The starting design was a helical minibinder of 86 residues, which lay with its first two helices against a cupin type-2 domain-containing protein.

Target sequence: MNPFITAATSISLLASANAIADPASGSDTTARDHLQTSISQNGSRPSAKGPADYFTGNVRVDPLFAVNPATNVSGAYVTFEPGARSAWHTHPAGQTLVVTAGTGWTQEWGGPIKEIHPGDVVTCPPGVKHWHGASPTTAMTHLAITGDLDGKNVEWMEKVSDEQYRK

Starting binder sequence: SLKEVEDIIIMVNNKMLRDLYNNSGGKYSAKFWADLIKELKKEAEKMLKEYKKGKLKHLSLKEFKKYVKKKFGKVIKRVQKKHSKQ

This is the structural model for those sequences.
């Protein structure tokens, strides 16, 4: 009943980007690949739909890179249609968002909704309950760089109601 | 009411975690944050249990907020000390 105490199943949106291939164990490894910058072409990584359990409205997740032990972060673009938004949630190892297109809304629990625009950087400290999404009238895309703690990067809570989704 | 008390606990939790994060310059590990979040959750559950039993109902909401800040402050100091000795 208590939203603060509710144990939420941790399901990472970036889990679909967890397809960490182990190409070095394959039979076709060249010395050139070991000495060069790796480039993952735009359009070569499948998109995923934001699960309805954790989002209101239509959301698309475009994975960029899976968690790497050396950096301990994963990356994705997330696109929200107008009115779409995440549930309330926390990140056990924090998250940084960079808005790349459109107009976004974000809110920490107990605070006001803040509008965010392309180039804005949103820092979500570990354990802080918040949500983010598009404004009611404009789609929004942001980069998400999300920390990982033992395979867990998000704790989902309740959906943001239409009553809460008001400035 | 119970809702108001729950909201205060979450708001104080958020503010104290954000302030600590902003003032730390990135010096705390993921294990530190995990321990801190776990210990703050334990303290929050304890306060809610005591409130439901009637123990904290004599406090105004303003007094309750100060109480939460004091309790969470002690948790933060304890976890900081634990990790500084590692």
């Amino acid at each position: 009943m208590n939203p603060f105490i509710t144990a939420a199943t941790s399901i990472s949106l970036l889990a679909s980007a967890n397809a960490i291939a182990d190409p070095a164990s394959g039979s076709d490894t060249t010395a050139r690949d070991h000495l060069q910058t790796s480039i993952s072409q735009n359009g070569s990584r499948p998109s995923a739909k934001g699960p309805a359990d954790y989002f209101t409205g239509n959301v698309r997740v475009d994975p960029l890179f899976a968690v790497n032990p050396a950096t301990n972060v994963s990356g994705a673009y997330v696109t929200f249609e107008p009115g779409a938004r995440s549930a309330w949630h926390t990140h056990p190892a924090g998250q940084t968002l960079v808005v790349t297109a459109g107009t976004g809304w974000t809110q920490e629990w107990g605070g006001p909704i803040k509008e965010i625009h392309p180039g804005d950087v949103v820092t979500c400290p570990p354990g802080v309950k918040h949500w983010h999404g598009a404004s009611p009238t404009t789609a929004m895309t942001h980069l998400a760089i999300t920390g990982d703690l033992d395979g867990k990067n998000v704790e989902w809570m309740e959906k943001v109601s239409d009553e809460q989704y008001r400035k | 009411s119970l809702k108001e008390v729950e909201d205060i606990i979450i708001m104080v939790n958020n503010k104290m975690l954000r302030d600590l994060y902003n003032n730390s310059g990135g010096k705390y590990s993921a294990k530190f944050w995990a321990d801190l979040i776990k210990e703050l959750k334990k303290e929050a559950e304890k306060m809610l249990k005591e409130y439901k039993k009637g123990k904290l109902k004599h406090l105004s909401l303003k007094e309750f907020k100060k109480y939460v800040k004091k309790k969470f402050g002690k948790v933060i100091k304890r976890v900081q000390k634990k990790h500084s000795k590692q």

Helix 1 ran across target residues W109, G110 and the P125–K129 loop, and its R18 formed a salt bridge with the target's E108. Helix 2 met the same loop through W33 and I37, and both helices touched F4 near the target's N-terminus. All structures and outcomes described here were computed, and none was measured experimentally. Each variant was compared with its parent, the best design up to that point.

## Variant 1: N13V+A44I

Binder residues N13 and A44 both rested against the target's F4. With N13V+A44I, the design was predicted to bind far worse. It could not be placed reliably on the target, so its contacts were unknown. Branched side chains may have crowded F4, but neither mutation was tested alone.

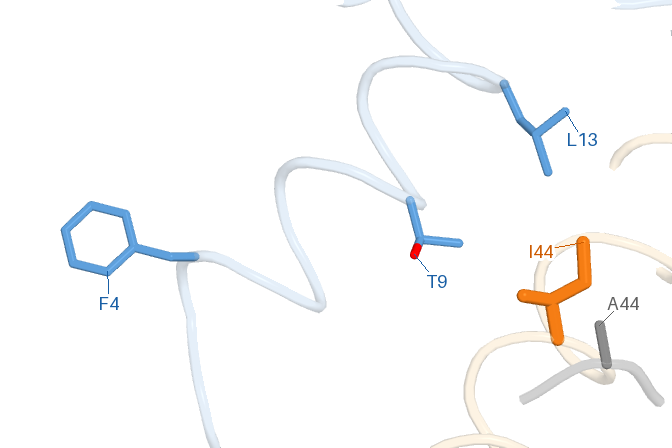
A44I near target residues F4, T9 and L13, with the old side chain in gray, the new one in orange and the target's residues in blue. Each close-up shows one of several predicted models, with close polar atoms joined by dashes; the description keeps to bonds found in a majority of the models.

## Variant 2: I10V

I10V shortened a helix 1 side chain that touched the target's W109 and K129. Predicted binding was essentially unchanged, and the parent was retained. Valine kept those partners and also met target residues P3 and F4, suggesting that either aliphatic residue suited the site.

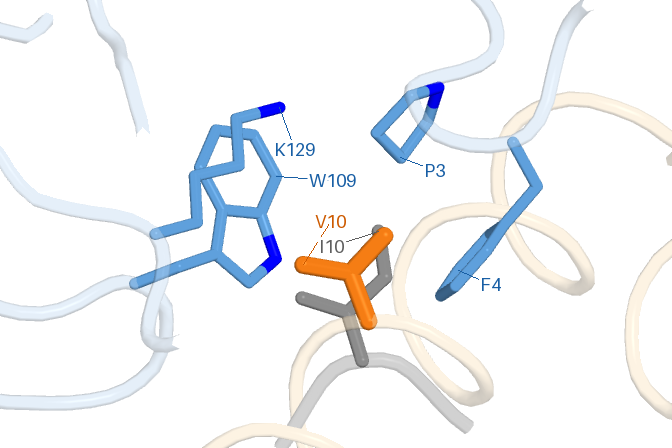
I10V with target residues P3, F4, W109 and K129.

## Variant 3: I10V+M11A+D19N+A44G

I10V recurred alongside M11A, D19N and A44G. In the parent, I10 touched target W109 and K129, M11 lay on target W109 and G110, A44 met target F4, and D19 had no lasting partner. The combination was predicted to bind better and became the parent.

V10 added target P3 to its contacts, while A11 and G44 only grazed their former partners. The binder's N14 gained a hydrogen bond to the target's W109 backbone, and its N13 lost contact with F4. Smaller side chains may have let the helices settle more favorably, although no single mutation could be credited.

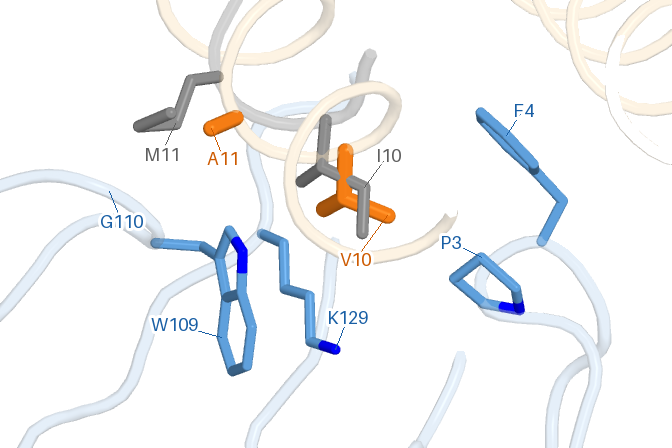
I10V+M11A with target residues P3, F4, W109, G110 and K129.

## Variant 4: I9V+K41R

The binder's I9 and K41 both leaned on target F4, and K41 also hydrogen-bonded to its backbone. The prediction for I9V+K41R was better binding, and both mutations were carried forward.

Both new side chains still touched F4, but R41 exchanged the backbone bond for a salt bridge with target E155. Elsewhere on the binder, N13 regained F4 and R18 added a hydrogen bond to target T123. Arginine's longer reach toward the carboxylate was a plausible cause, though its effect was not separated from that of I9V.

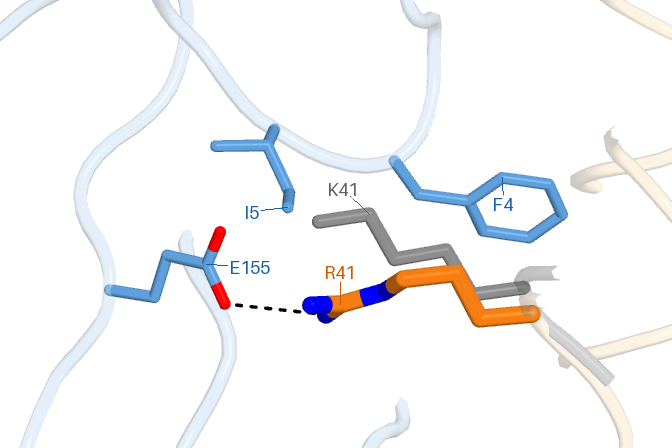
K41R with target residues F4, I5 and E155.

## Variant 5: N22F

N22F placed an aromatic ring at a helix 1 position that had made no persistent contact with the target. The variant was predicted to bind worse and was discarded. The ring reached target T123 and P125, but binder R18 lost its hydrogen bonds to T123, and binder L17 left target V128. The new packing apparently displaced more useful interactions.

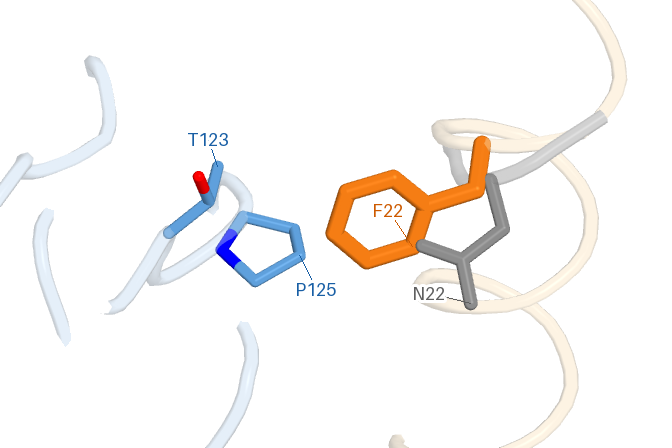
N22F with target residues T123 and P125.

## Variant 6: K57T

K57T altered a binder loop residue with no regular partner on the target. It made little difference to predicted binding and was not kept. Threonine likewise stayed clear of the interface. Binder Y21 gained contact with target T123 while binder R18 lost its recently added bond there, shifts that appeared minor or offsetting.

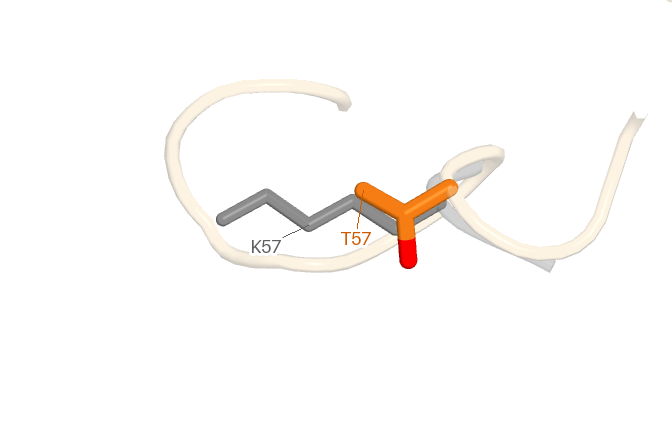
K57T, with no target residue near enough to be drawn.

## Variant 7: R41I+G44V

On helix 2, R41 touched target F4 and paired with target E155, while G44 only brushed F4. Far worse binding was predicted for R41I+G44V, so the parent stood. I41 lay against the target's F4 and I5, and V44 against its N2 and F4, but the salt bridge was gone. The lost charge pair, added bulk at position 44, or both could have been responsible.

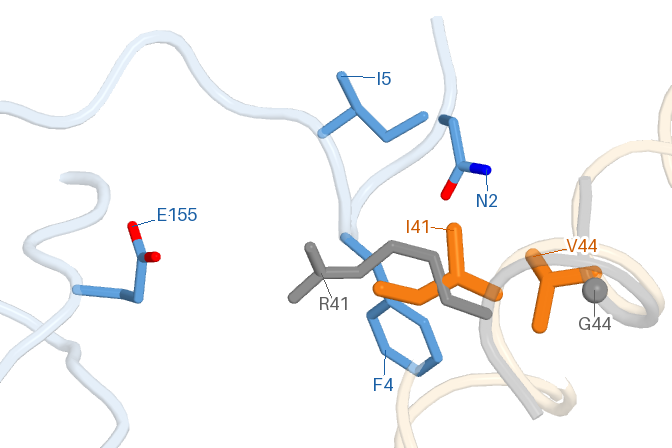
R41I+G44V with target residues N2, F4, I5 and E155.

## Variant 8: R18P+E45V

Binder R18 paired with target E108, hydrogen-bonded to T123 and rested on P125, while binder E45 hydrogen-bonded to target N2. R18P+E45V was predicted to bind much worse and was dropped. No dependable binding arrangement emerged. Proline cannot make arginine's polar contacts and tends to disrupt helices, which made it the likelier cause, although E45V may have contributed.

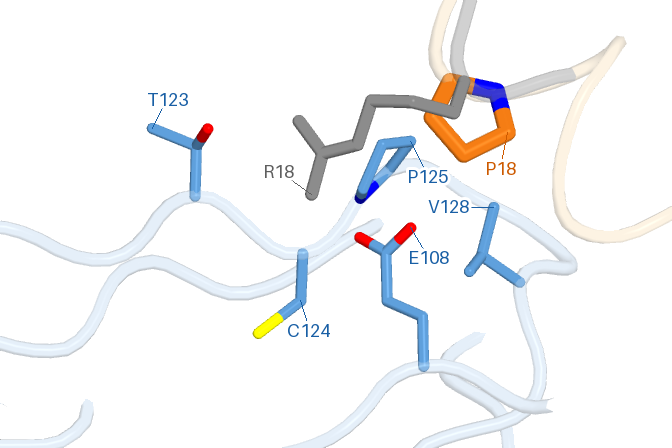
R18P, laid onto the parent's pose, with target residues E108, T123, C124, P125 and V128.

## Variant 9: A34T

A34T enlarged a helix 2 residue that lightly touched the target's L149. This change alone was predicted to make binding far worse, and it was rejected. The binder's placement became uncertain, leaving no contacts to explain the result. Threonine's branched, polar side chain may have suited neither the helix nor the nearby leucine.

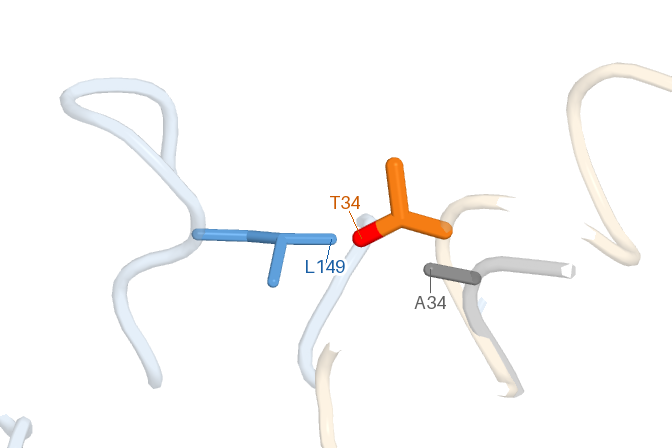
A34T with target residue L149.

## Variant 10: E6F+V10I

Binder E6 lay against target P3, and binder V10 against target P3, W109 and K129. In the prediction, E6F+V10I bound far worse, leaving the parent in place.

F6 spread over the target's N2, P3 and F4, and I10 traded P3 for F4. Binder N13 and L17 lost target F4 and V128, respectively. Because isoleucine and valine had been interchangeable in variant 2, the bulky phenylalanine seemed the more probable cause, though that comparison involved a different parent.

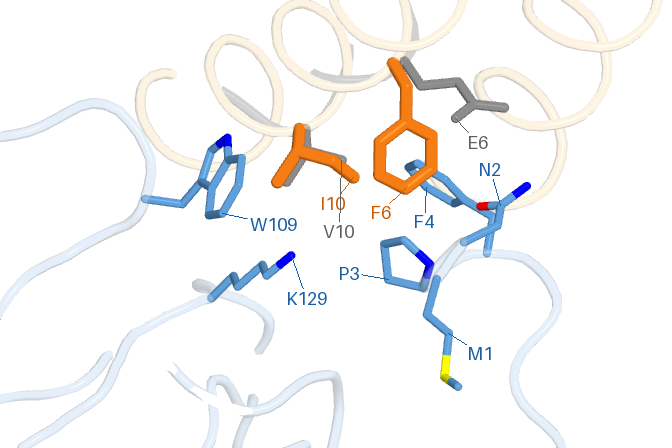
E6F+V10I with target residues M1 to F4, W109 and K129.

## Variant 11: D7K+L17I+Y21F+R41Q

These mutations spanned the interface. Binder D7 touched target W109, L17 and Y21 covered the target's P125–V128 stretch, and R41 engaged target F4 and E155. The variant was predicted to bind much worse and was set aside. It had no trustworthy docked structure, so the effects of altered charge and altered loop packing could not be distinguished.

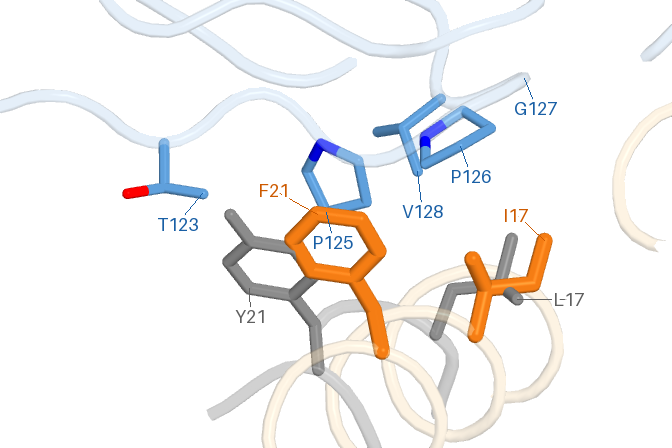
L17I+Y21F with target residues T123 and P125 to V128.

## Variant 12: A30L

A30L lengthened a helix 2 side chain that had not consistently reached the target. Better binding was predicted, and the variant became the parent. Leucine settled against target A93 and L149. It probably helped by covering a hydrophobic patch beyond alanine's reach without disturbing existing contacts.

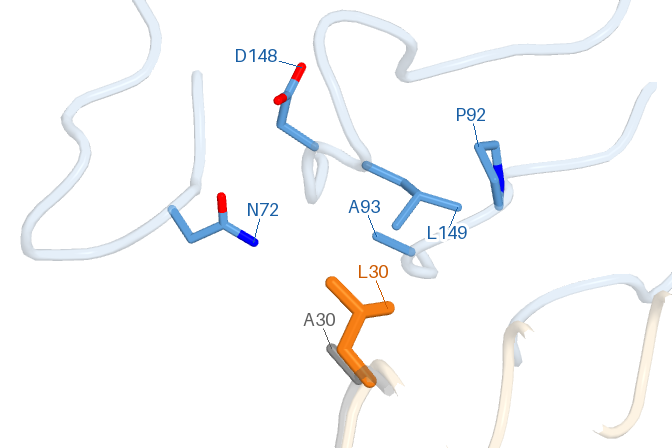
A30L with target residues N72, P92, A93, D148 and L149.

## Variant 13: N13Y

N13Y replaced a small polar binder residue lying against target F4. The tyrosine variant was predicted to bind better and was carried forward. Y13 touched both F4 and target G127 and hydrogen-bonded to the G127 backbone, while binder V10 gained contact with F4. Tyrosine seemed to suit this site because its ring and hydroxyl could bridge the target's N-terminal segment and the loop.

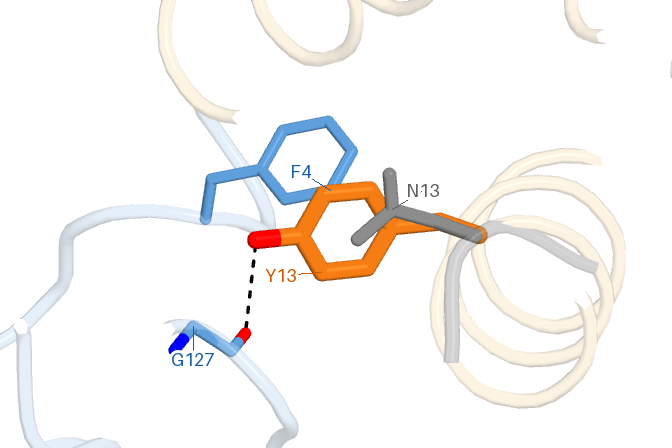
N13Y with target residues F4 and G127.

## Variant 14: L17N+E45S

Binder L17 covered target G127 and V128, and binder E45 hydrogen-bonded to target N2. Predicted binding was far worse with L17N+E45S, which was not retained.

N17 only skimmed target P126 and V128, S45 bonded to the target's F4 backbone instead of N2, and binder D7 lost its backbone hydrogen bond to target W109. Loss of hydrophobic cover over the loop was a reasonable explanation, but the mutations were not tested separately.

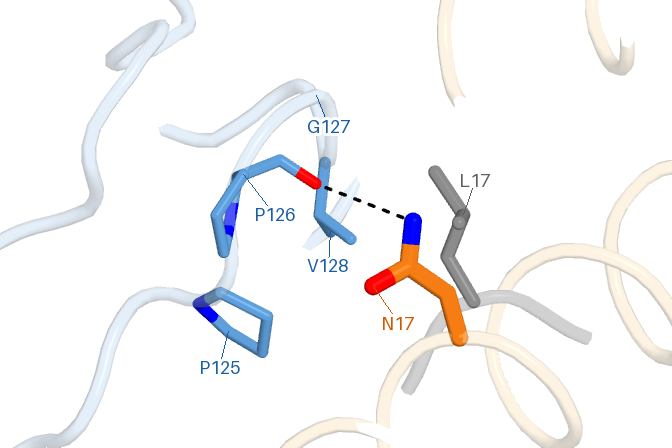
L17N with target residues P125, P126, G127 and V128.

## Variant 15: V68A

V68A trimmed a helix 3 residue that had no stable contact with the target. The variant was predicted to bind about as well as the parent, which was kept. Alanine also lay outside the interface, which probably explained the lack of effect.

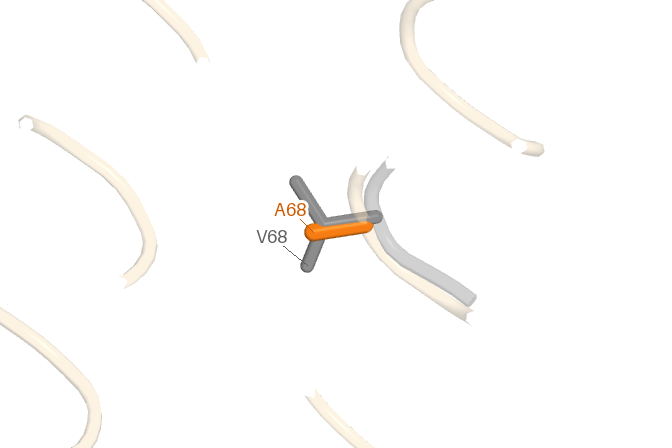
V68A, with no target residue close enough to show.

## The resulting design

The best design overall was variant 13, which carried I9V+I10V+M11A+N13Y+D19N+A30L+K41R+A44G. It was predicted to bind far better than the starting design, and its interface was modelled with confidence.

Final binder sequence: SLKEVEDIVVAVYNKMLRNLYNNSGGKYSLKFWADLIKELRKEGEKMLKEYKKGKLKHLSLKEFKKYVKKKFGKVIKRVQKKHSKQ

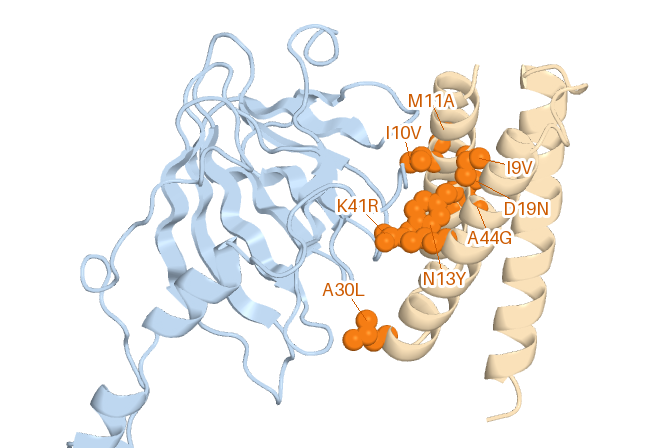
The final complex, with the target in pale blue, the binder in pale orange and side chains that differ from the start as orange spheres.

The predictions favored a binder that covered the target's P125–K129 loop with hydrophobic and aromatic side chains, here L17, Y21, W33 and I37. Binder V9, V10 and L48 gave similar cover to the target's P3 and F4. The clearest gains, each from a single mutation, came from a tyrosine at binder position 13, spanning target F4 and G127, and a leucine at position 30, reaching target A93 and L149. Polar contacts accompanied this packing: binder R18 and R41 paired with target E108 and E155, N14 bonded to the target backbone at W109 and K129, and E45 bonded to target N2.

The predictions disfavored threonine in place of the small alanine at binder position 34, and phenylalanine at 22. Less certainly, because the mutations came in combinations, they favored small residues at 11 and 44 and argued against a bulky ring at 6, a polar residue at 17, or the loss of either arginine. Added packing was favored where it left the established contacts intact.